The target was the cysteine-rich CPCC domain-containing protein from Chitinophaga.

Target sequence: MPNQIIISREDAMTLLAWQKLLTMHPEKRKDIVAELLIESDKADEEIEDAHIDGPEYNHDIVDYLRSGLLNVTNEFIVEDLRDLYHHEIGIEGEPLLYEPCPCCGYRTVEESGAYDVCPNCYWEDDGNDDPTKYSSVNHLTLQQGRDNYKAMGASDPAYIDIVNKHPNKYLKA

Starting binder sequence: MSEEEQLKAVAKLLLSQFGNDDDVDEDVDEMFDDADDIEEAAEKLSEKLEEDADADDGDLRDLLRIIRRFYPFLSFSFLS

The two are predicted to dock like this:
Amino acid sequence: MPNQIIISREDAMTLLAWQKLLTMHPEKRKDIVAELLIESDKADEEIEDAHIDGPEYNHDIVDYLRSGLLNVTNEFIVEDLRDLYHHEIGIEGEPLLYEPCPCCGYRTVEESGAYDVCPNCYWEDDGNDDPTKYSSVNHLTLQQGRDNYKAMGASDPAYIDIVNKHPNKYLKA
Amino acid sequence: MSEEEQLKAVAKLLLSQFGNDDDVDEDVDEMFDDADDIEEAAEKLSEKLEEDADADDGDLRDLLRIIRRFYPFLSFSFLS
Repeated sequence: MPNQIIISREDAMTLLAWQKLLTMHPEKRKDIVAELLIESDKADEEIEDAHIDGPEYNHDIVDYLRSGLLNVTNEFIVEDLRDLYHHEIGIEGEPLLYEPCPCCGYRTVEESGAYDVCPNCYWEDDGNDDPTKYSSVNHLTLQQGRDNYKAMGASDPAYIDIVNKHPNKYLKA
Repeated sequence: MSEEEQLKAVAKLLLSQFGNDDDVDEDVDEMFDDADDIEEAAEKLSEKLEEDADADDGDLRDLLRIIRRFYPFLSFSFLS
């Protein structure tokens, strides 16, 4: 009896991205399409005129969703695919090894100091690792962000409802 | 979920994205209810996709390549 179907990490990310596209809320779709058009330097009027509900953006949306999975653990991807397939799924390949977020310690930062927002705790990484230094973009010291994360799972109380709630999603440094 | 229920979910994914129907859930439920077994359901799915979908769509071809790892009895004339 075959106990497991083994697929590449690339194929697993492709499957999961399509599943997410087909189940996402229309407002989330609109936000993603707007971000894609801004990244391509489209004029504001082109962004407002975009046919966000049409299929022409679906490939780019899938690429966007796949990019968010690059550093996600194989275990989390398999858990999300489980509803589509009742086979035991194995994944060949490893997640990309990102840098640790200075606030939560999970490997969610592609490049230190690039002002990217950690998807786990929502700390914006300005490159600072001095816990006493005030971060103007976060309006907190790093130590305050760390204390918030330990107490409530978010770098700031404002983010409690949007931070990652799945402890196995990212690698811990 | 049984293998038939899994294929039904896959059918809903594929037809919602690449098909032309307004009510994919009902059409897929009916397709599987009319089939005598999972292989016949797969044949109905293949026929519907070949009828409705753009055979040159790269996303469709990628998804079908991957999905056939789970359902190797699925056959699409435009993939071979």

All structures described here were computed, and every effect on binding is a prediction rather than a measurement.

The first mutant, I66M in helix 4 of the binder, ranked far worse than the starting design, which remained the current lead. I66 had rested against target D11, T14 and L15, whereas the methionine version could not be placed reliably. A longer, more flexible side chain may have fitted this helical surface less well than branched isoleucine.

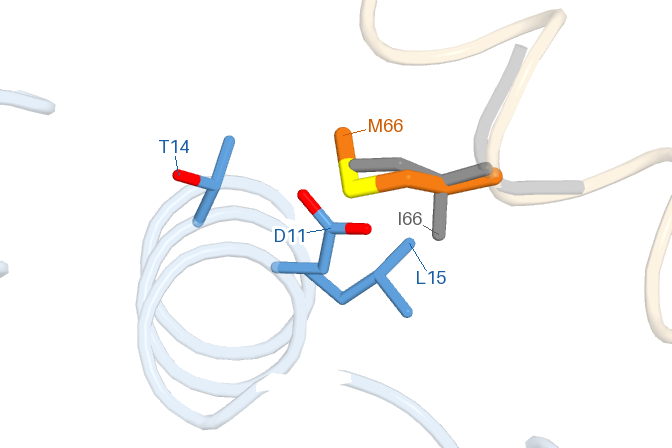
Binder substitution I66M, with the old side chain in gray, the new one in orange and target D11, T14 and L15 in blue. Throughout, dashed lines are the polar contacts of just the one model drawn; the discussion ignores those that don't recur across predictions.

With R65A and F70V together in helix 4, computed binding went down sharply. R65 had formed a salt bridge with target D11, and F70 had nestled among target I5, L15, Y85, H87 and I89. The mutant gave no dependable complex, and the cost of removing the charge could not be separated from that of removing the ring.

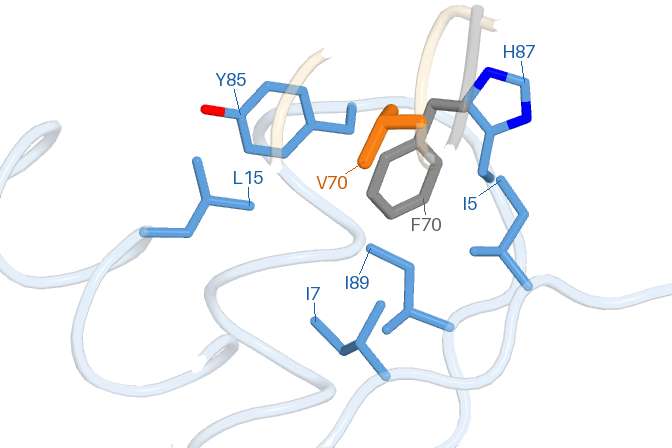
F70V among target I5, I7, L15, Y85, H87 and I89.

F70L alone was predicted to bind worse than the current lead. Leucine still reached target I5, Y85 and I89 and made a backbone hydrogen bond to H87, but it lost the packing against L15 and H87. This largely hydrophobic patch appeared to be filled better by the broader phenylalanine ring.

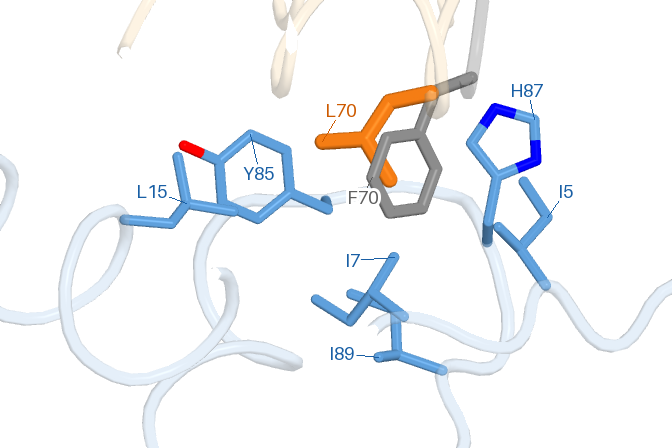
F70L with target I5, I7, L15, Y85, H87 and I89.

The helix 4 substitution L63F made the design much less likely to bind, by the model. L63 had lain against target W18, but the mutant's position on the target was uncertain. Although aromatic rings can stack with tryptophan, this site may have required the particular shape of leucine.

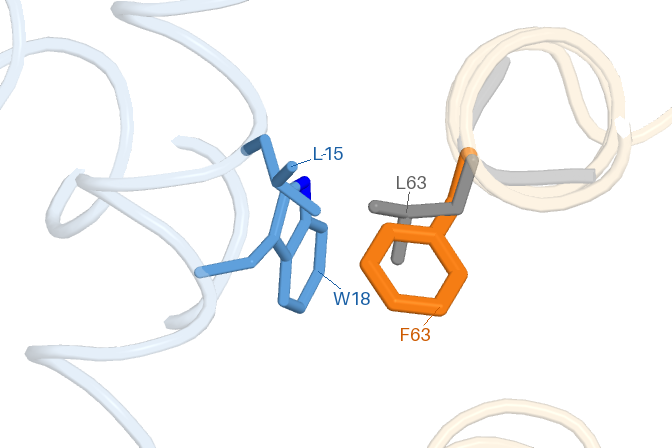
L63F beside target L15 and W18.

Combining M1N in the N-terminal loop with L63I gave far weaker predicted binding. M1 had contacted target H86 through packing and a backbone hydrogen bond, while L63 had met target W18. No trustworthy contacts emerged for the mutant. A shorter, polar first residue or branching nearer the helix backbone at position 63 could each have been responsible.

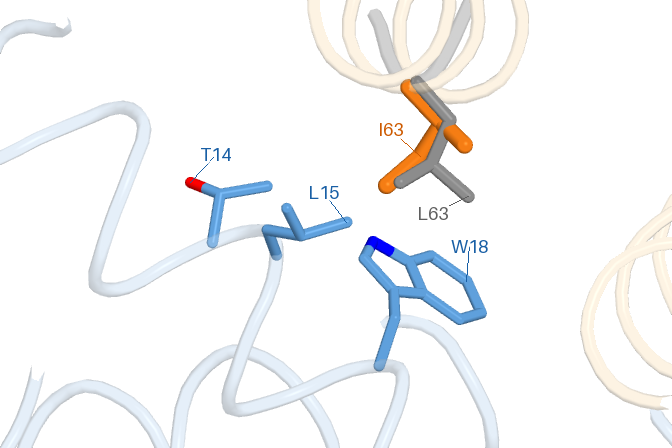
L63I near target T14, L15 and W18.

A mutant carrying Q6Y and V10I, both in helix 1, ranked far below the current lead. Both original residues had leaned on target Y85, and Q6 also on H86. Enlarging two side chains one turn apart may have crowded that target loop, although the model produced no reliable arrangement to confirm this.

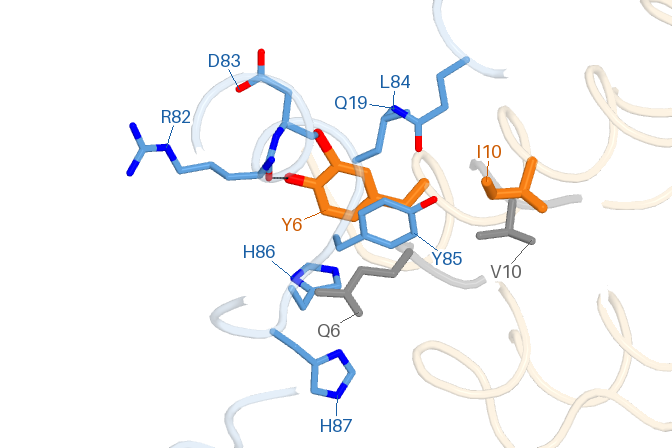
Q6Y and V10I with target Q19 and residues R82 to H87.

Q6E in helix 1, paired with the loop substitution D57N, was predicted to bind far better, and this mutant became the current lead. Where Q6 had rested on target Y85 and H86, E6 kept the Y85 contact and formed hydrogen bonds to the H86 backbone and to H87. Binder Y71 also came against target H87, and binder Q17 shifted its packing from target W18 to L22. A carboxylate is a strong hydrogen-bond acceptor, which plausibly suited this histidine-bearing loop. Position 57 had no persistent target contact before or after, but D57N was never tested separately, so the gain belonged to the pair.

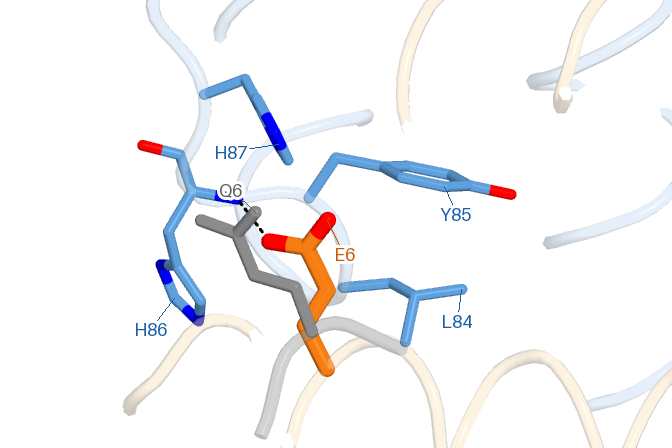
Q6E facing target L84, Y85, H86 and H87.

Adding Q17E in helix 1 and Y71F in the loop after helix 4 lowered computed binding. Position 17 exchanged its contact with target L22 for packing against W18 and a hydrogen bond to N58. F71, lacking the tyrosine hydroxyl, lost the contact with target H87. Elsewhere, binder E6 and L13 gained packing against target H86 and W18, respectively, while binder V10 lost target L84. Either a charge beside hydrophobic residues or the lost H87 contact might have outweighed the gains.

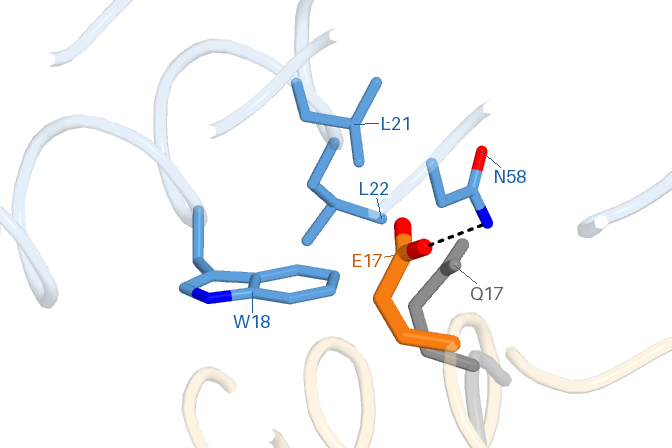
Q17E with target W18, L21, L22 and N58.

R69A in helix 4 left predicted binding about the same and was not carried forward. Arginine had donated a hydrogen bond to the backbone of target I6, whereas alanine only grazed target I5. That bond seemed to contribute little, perhaps because it only just repaid the cost of ordering a long side chain.

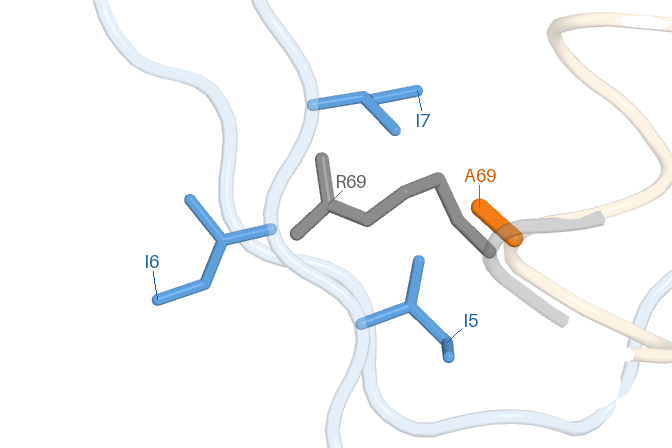
R69A alongside target I5, I6 and I7.

The helix 1 pair A9I and F18L ranked far worse than the current lead. A9 had brushed target L84, and isoleucine added only a glancing contact with target L22. Binder F18 had lain against target W18, which leucine no longer engaged. Binder E6 also traded its hydrogen bond to target H87 for packing against H86, and binder V10 lost target L84. New contacts from the binder M1 backbone to target H86 and from binder L13 to target W18 evidently did not compensate. Loss of the aromatic pairing was a plausible cause, but so was the added bulk at position 9.

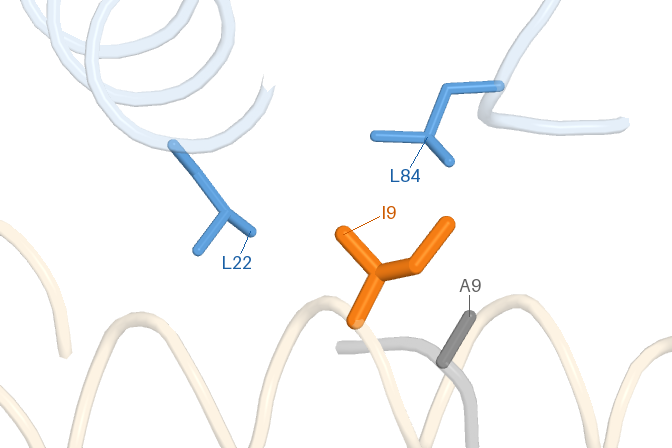
A9I near target L22 and L84.

Computed binding fell steeply with I66A in helix 4, and the model no longer settled on a bound arrangement. A methyl group probably could not cover target D11, T14 and L15 as isoleucine had. Together with I66M, this suggested that the position depended on both size and shape.

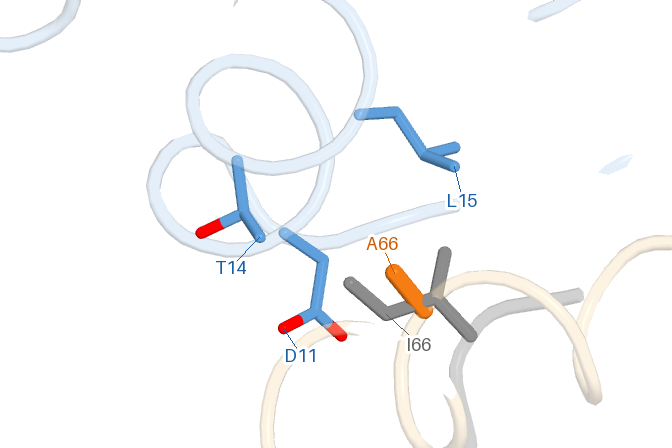
I66A opposite target D11, T14 and L15.

The reversion E6Q, made together with D59P in helix 4, was much less likely to bind, by the model. E6 had hydrogen-bonded to target H86 and H87, while D59 had contacted target W18 and H59 and hydrogen-bonded to the latter. The mutant's placement was unreliable. Both substitutions removed a carboxylate, and proline can also distort a helix, so either could have contributed.

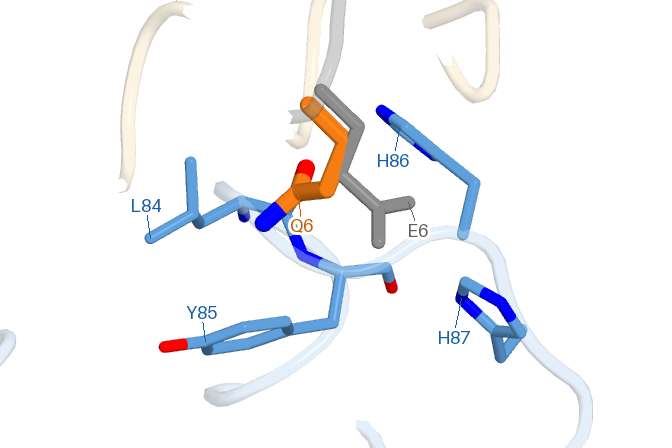
E6Q laid onto the earlier design's pose, with target L84, Y85, H86 and H87.

M1H, at the binder's N-terminus, weakened predicted binding. Histidine retained methionine's packing against target H86 and added a backbone hydrogen bond to it, and binder E6 and Q17 gained packing against target H86 and W18, respectively. However, E6 lost its hydrogen bond to target H87 and binder V10 lost target L84, suggesting that the local gain came at the expense of more useful contacts nearby.

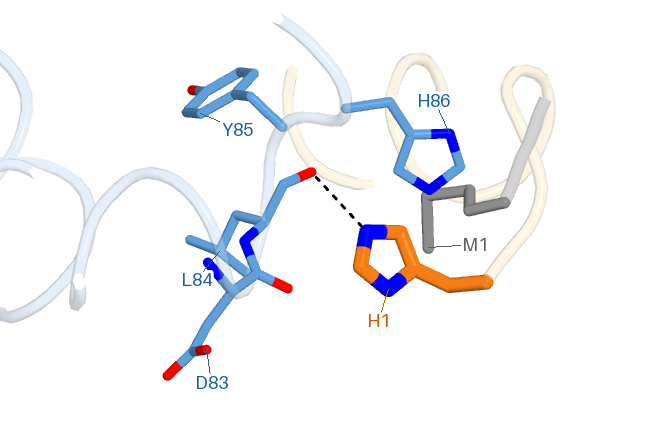
M1H beside target D83, L84, Y85 and H86.

The mutant with E6L and L13V in helix 1 was predicted to bind far worse. Leucine could not reproduce the side-chain hydrogen bonds from E6 to target H86 and H87, and valine may have been too short to reach target L22 as L13 had. No credible complex was obtained, and the two effects remained unresolved.

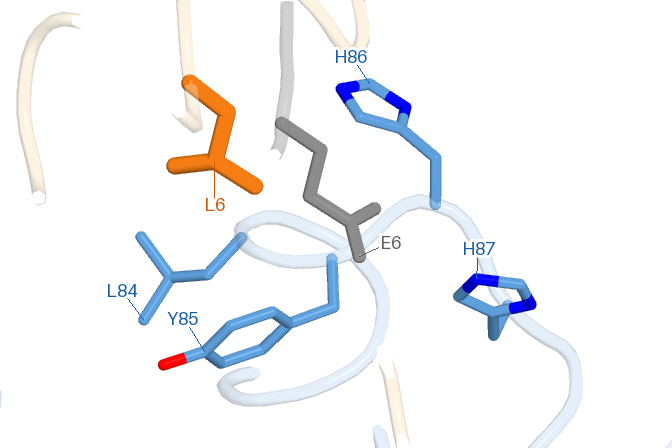
E6L with target L84, Y85, H86 and H87.

F70E in helix 4 ranked far worse than the current lead. Phenylalanine had been surrounded by target I5, L15, Y85, H87 and I89, and with glutamate the model found no convincing fit. Burying a charge among mostly nonpolar groups is costly, which could explain why the drop was larger than that seen earlier with leucine.

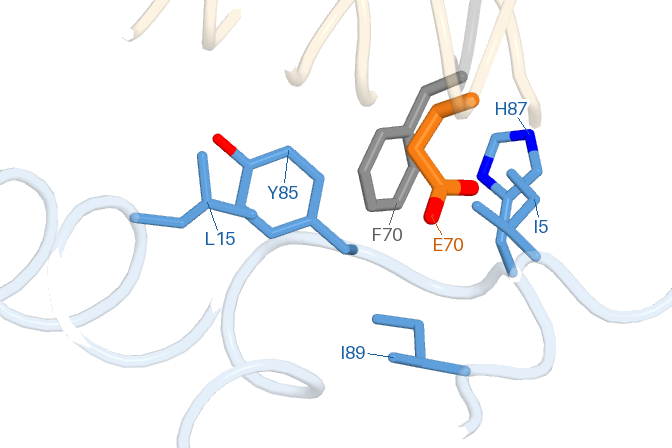
F70E laid onto the earlier design's pose, with target I5, L15, Y85, H87 and I89.

With Q17A in helix 1, computed binding went up, and this mutant became the current lead. Glutamine had rested against target L22, whereas alanine met both W18 and L22. A small, nonpolar, helix-favoring residue probably sat more comfortably against this hydrophobic pair than glutamine or the glutamate tried earlier.

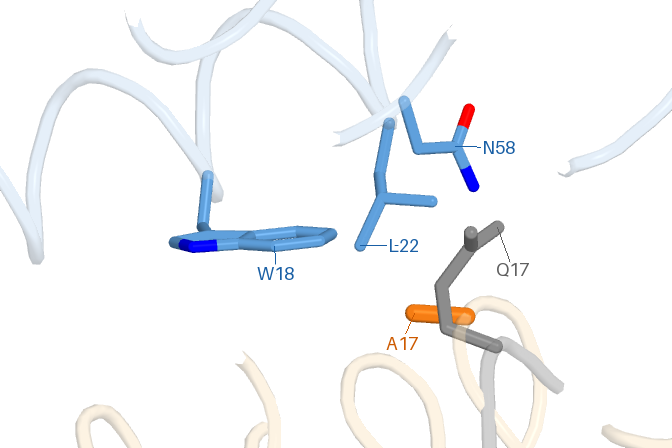
Q17A near target W18, L22 and N58.

On this background, E6Y in helix 1 was predicted to bind worse. Tyrosine spread across target D83, L84, Y85 and H86 but gave up the hydrogen bonds to the H86 backbone and H87, and binder Y71 lost its contact with target H87. Broader packing apparently did not replace the polar interactions of glutamate.

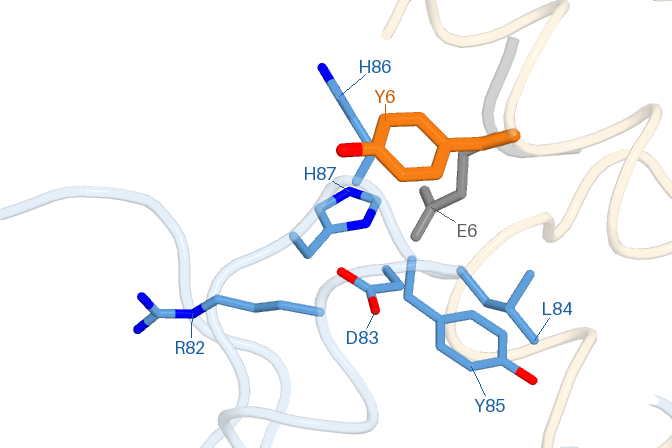
E6Y alongside target residues R82 to H87.

S16L in helix 1 combined with D59E in helix 4 gave much weaker predicted binding than the current lead. S16 had only skimmed target L22, while D59 had lain against target W18 and H59, with a hydrogen bond to H59. The mutant could not be positioned with confidence. Leucine may have crowded the interface, or the longer glutamate may have misplaced the carboxylate despite keeping its charge.

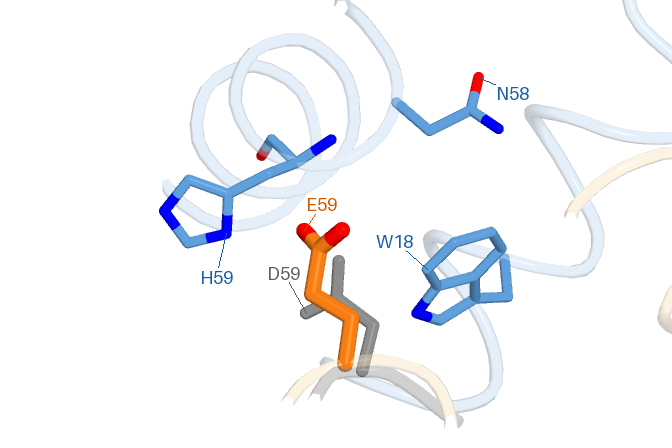
D59E with target W18, N58 and H59.

The best design overall carried Q6E, Q17A and D57N. It ranked far better than the starting design, and its interface was modeled with confidence.

Final binder sequence: MSEEEELKAVAKLLLSAFGNDDDVDEDVDEMFDDADDIEEAAEKLSEKLEEDADADNGDLRDLLRIIRRFYPFLSFSFLS

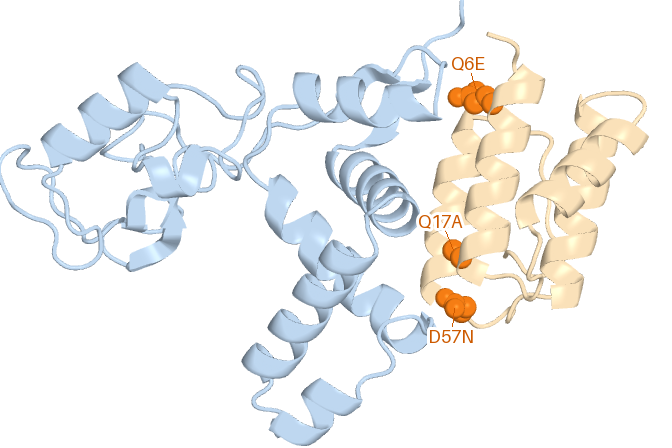
The final complex, with the target in pale blue, the binder in pale orange and side chains that differ from the start as orange spheres.

Taken together, the predictions favored closely fitted hydrophobic side chains flanked by hydrogen-bonding acids. On binder helix 4, they favored aromatic F70 in the patch formed by target I5, L15, Y85, H87 and I89, branched I66 against target D11, T14 and L15, and L63 against target L15 and W18. On helix 1, they favored a small nonpolar residue at position 17, facing target W18 and L22, and glutamate at position 6, bonding to target H86 and H87. Methionine was preferred to histidine at binder position 1. Binder V10, L13, F18, D59, R65 and Y71 also lined the interface, but were changed only in pairs, so their individual importance remained uncertain, as did that of N57. Binder R69 could be trimmed to alanine with little predicted effect. The changes to avoid, by the model, were shrinking or charging position 70, altering the size or shape of positions 63 and 66, and trading the hydrogen bonds at position 6 for bulk.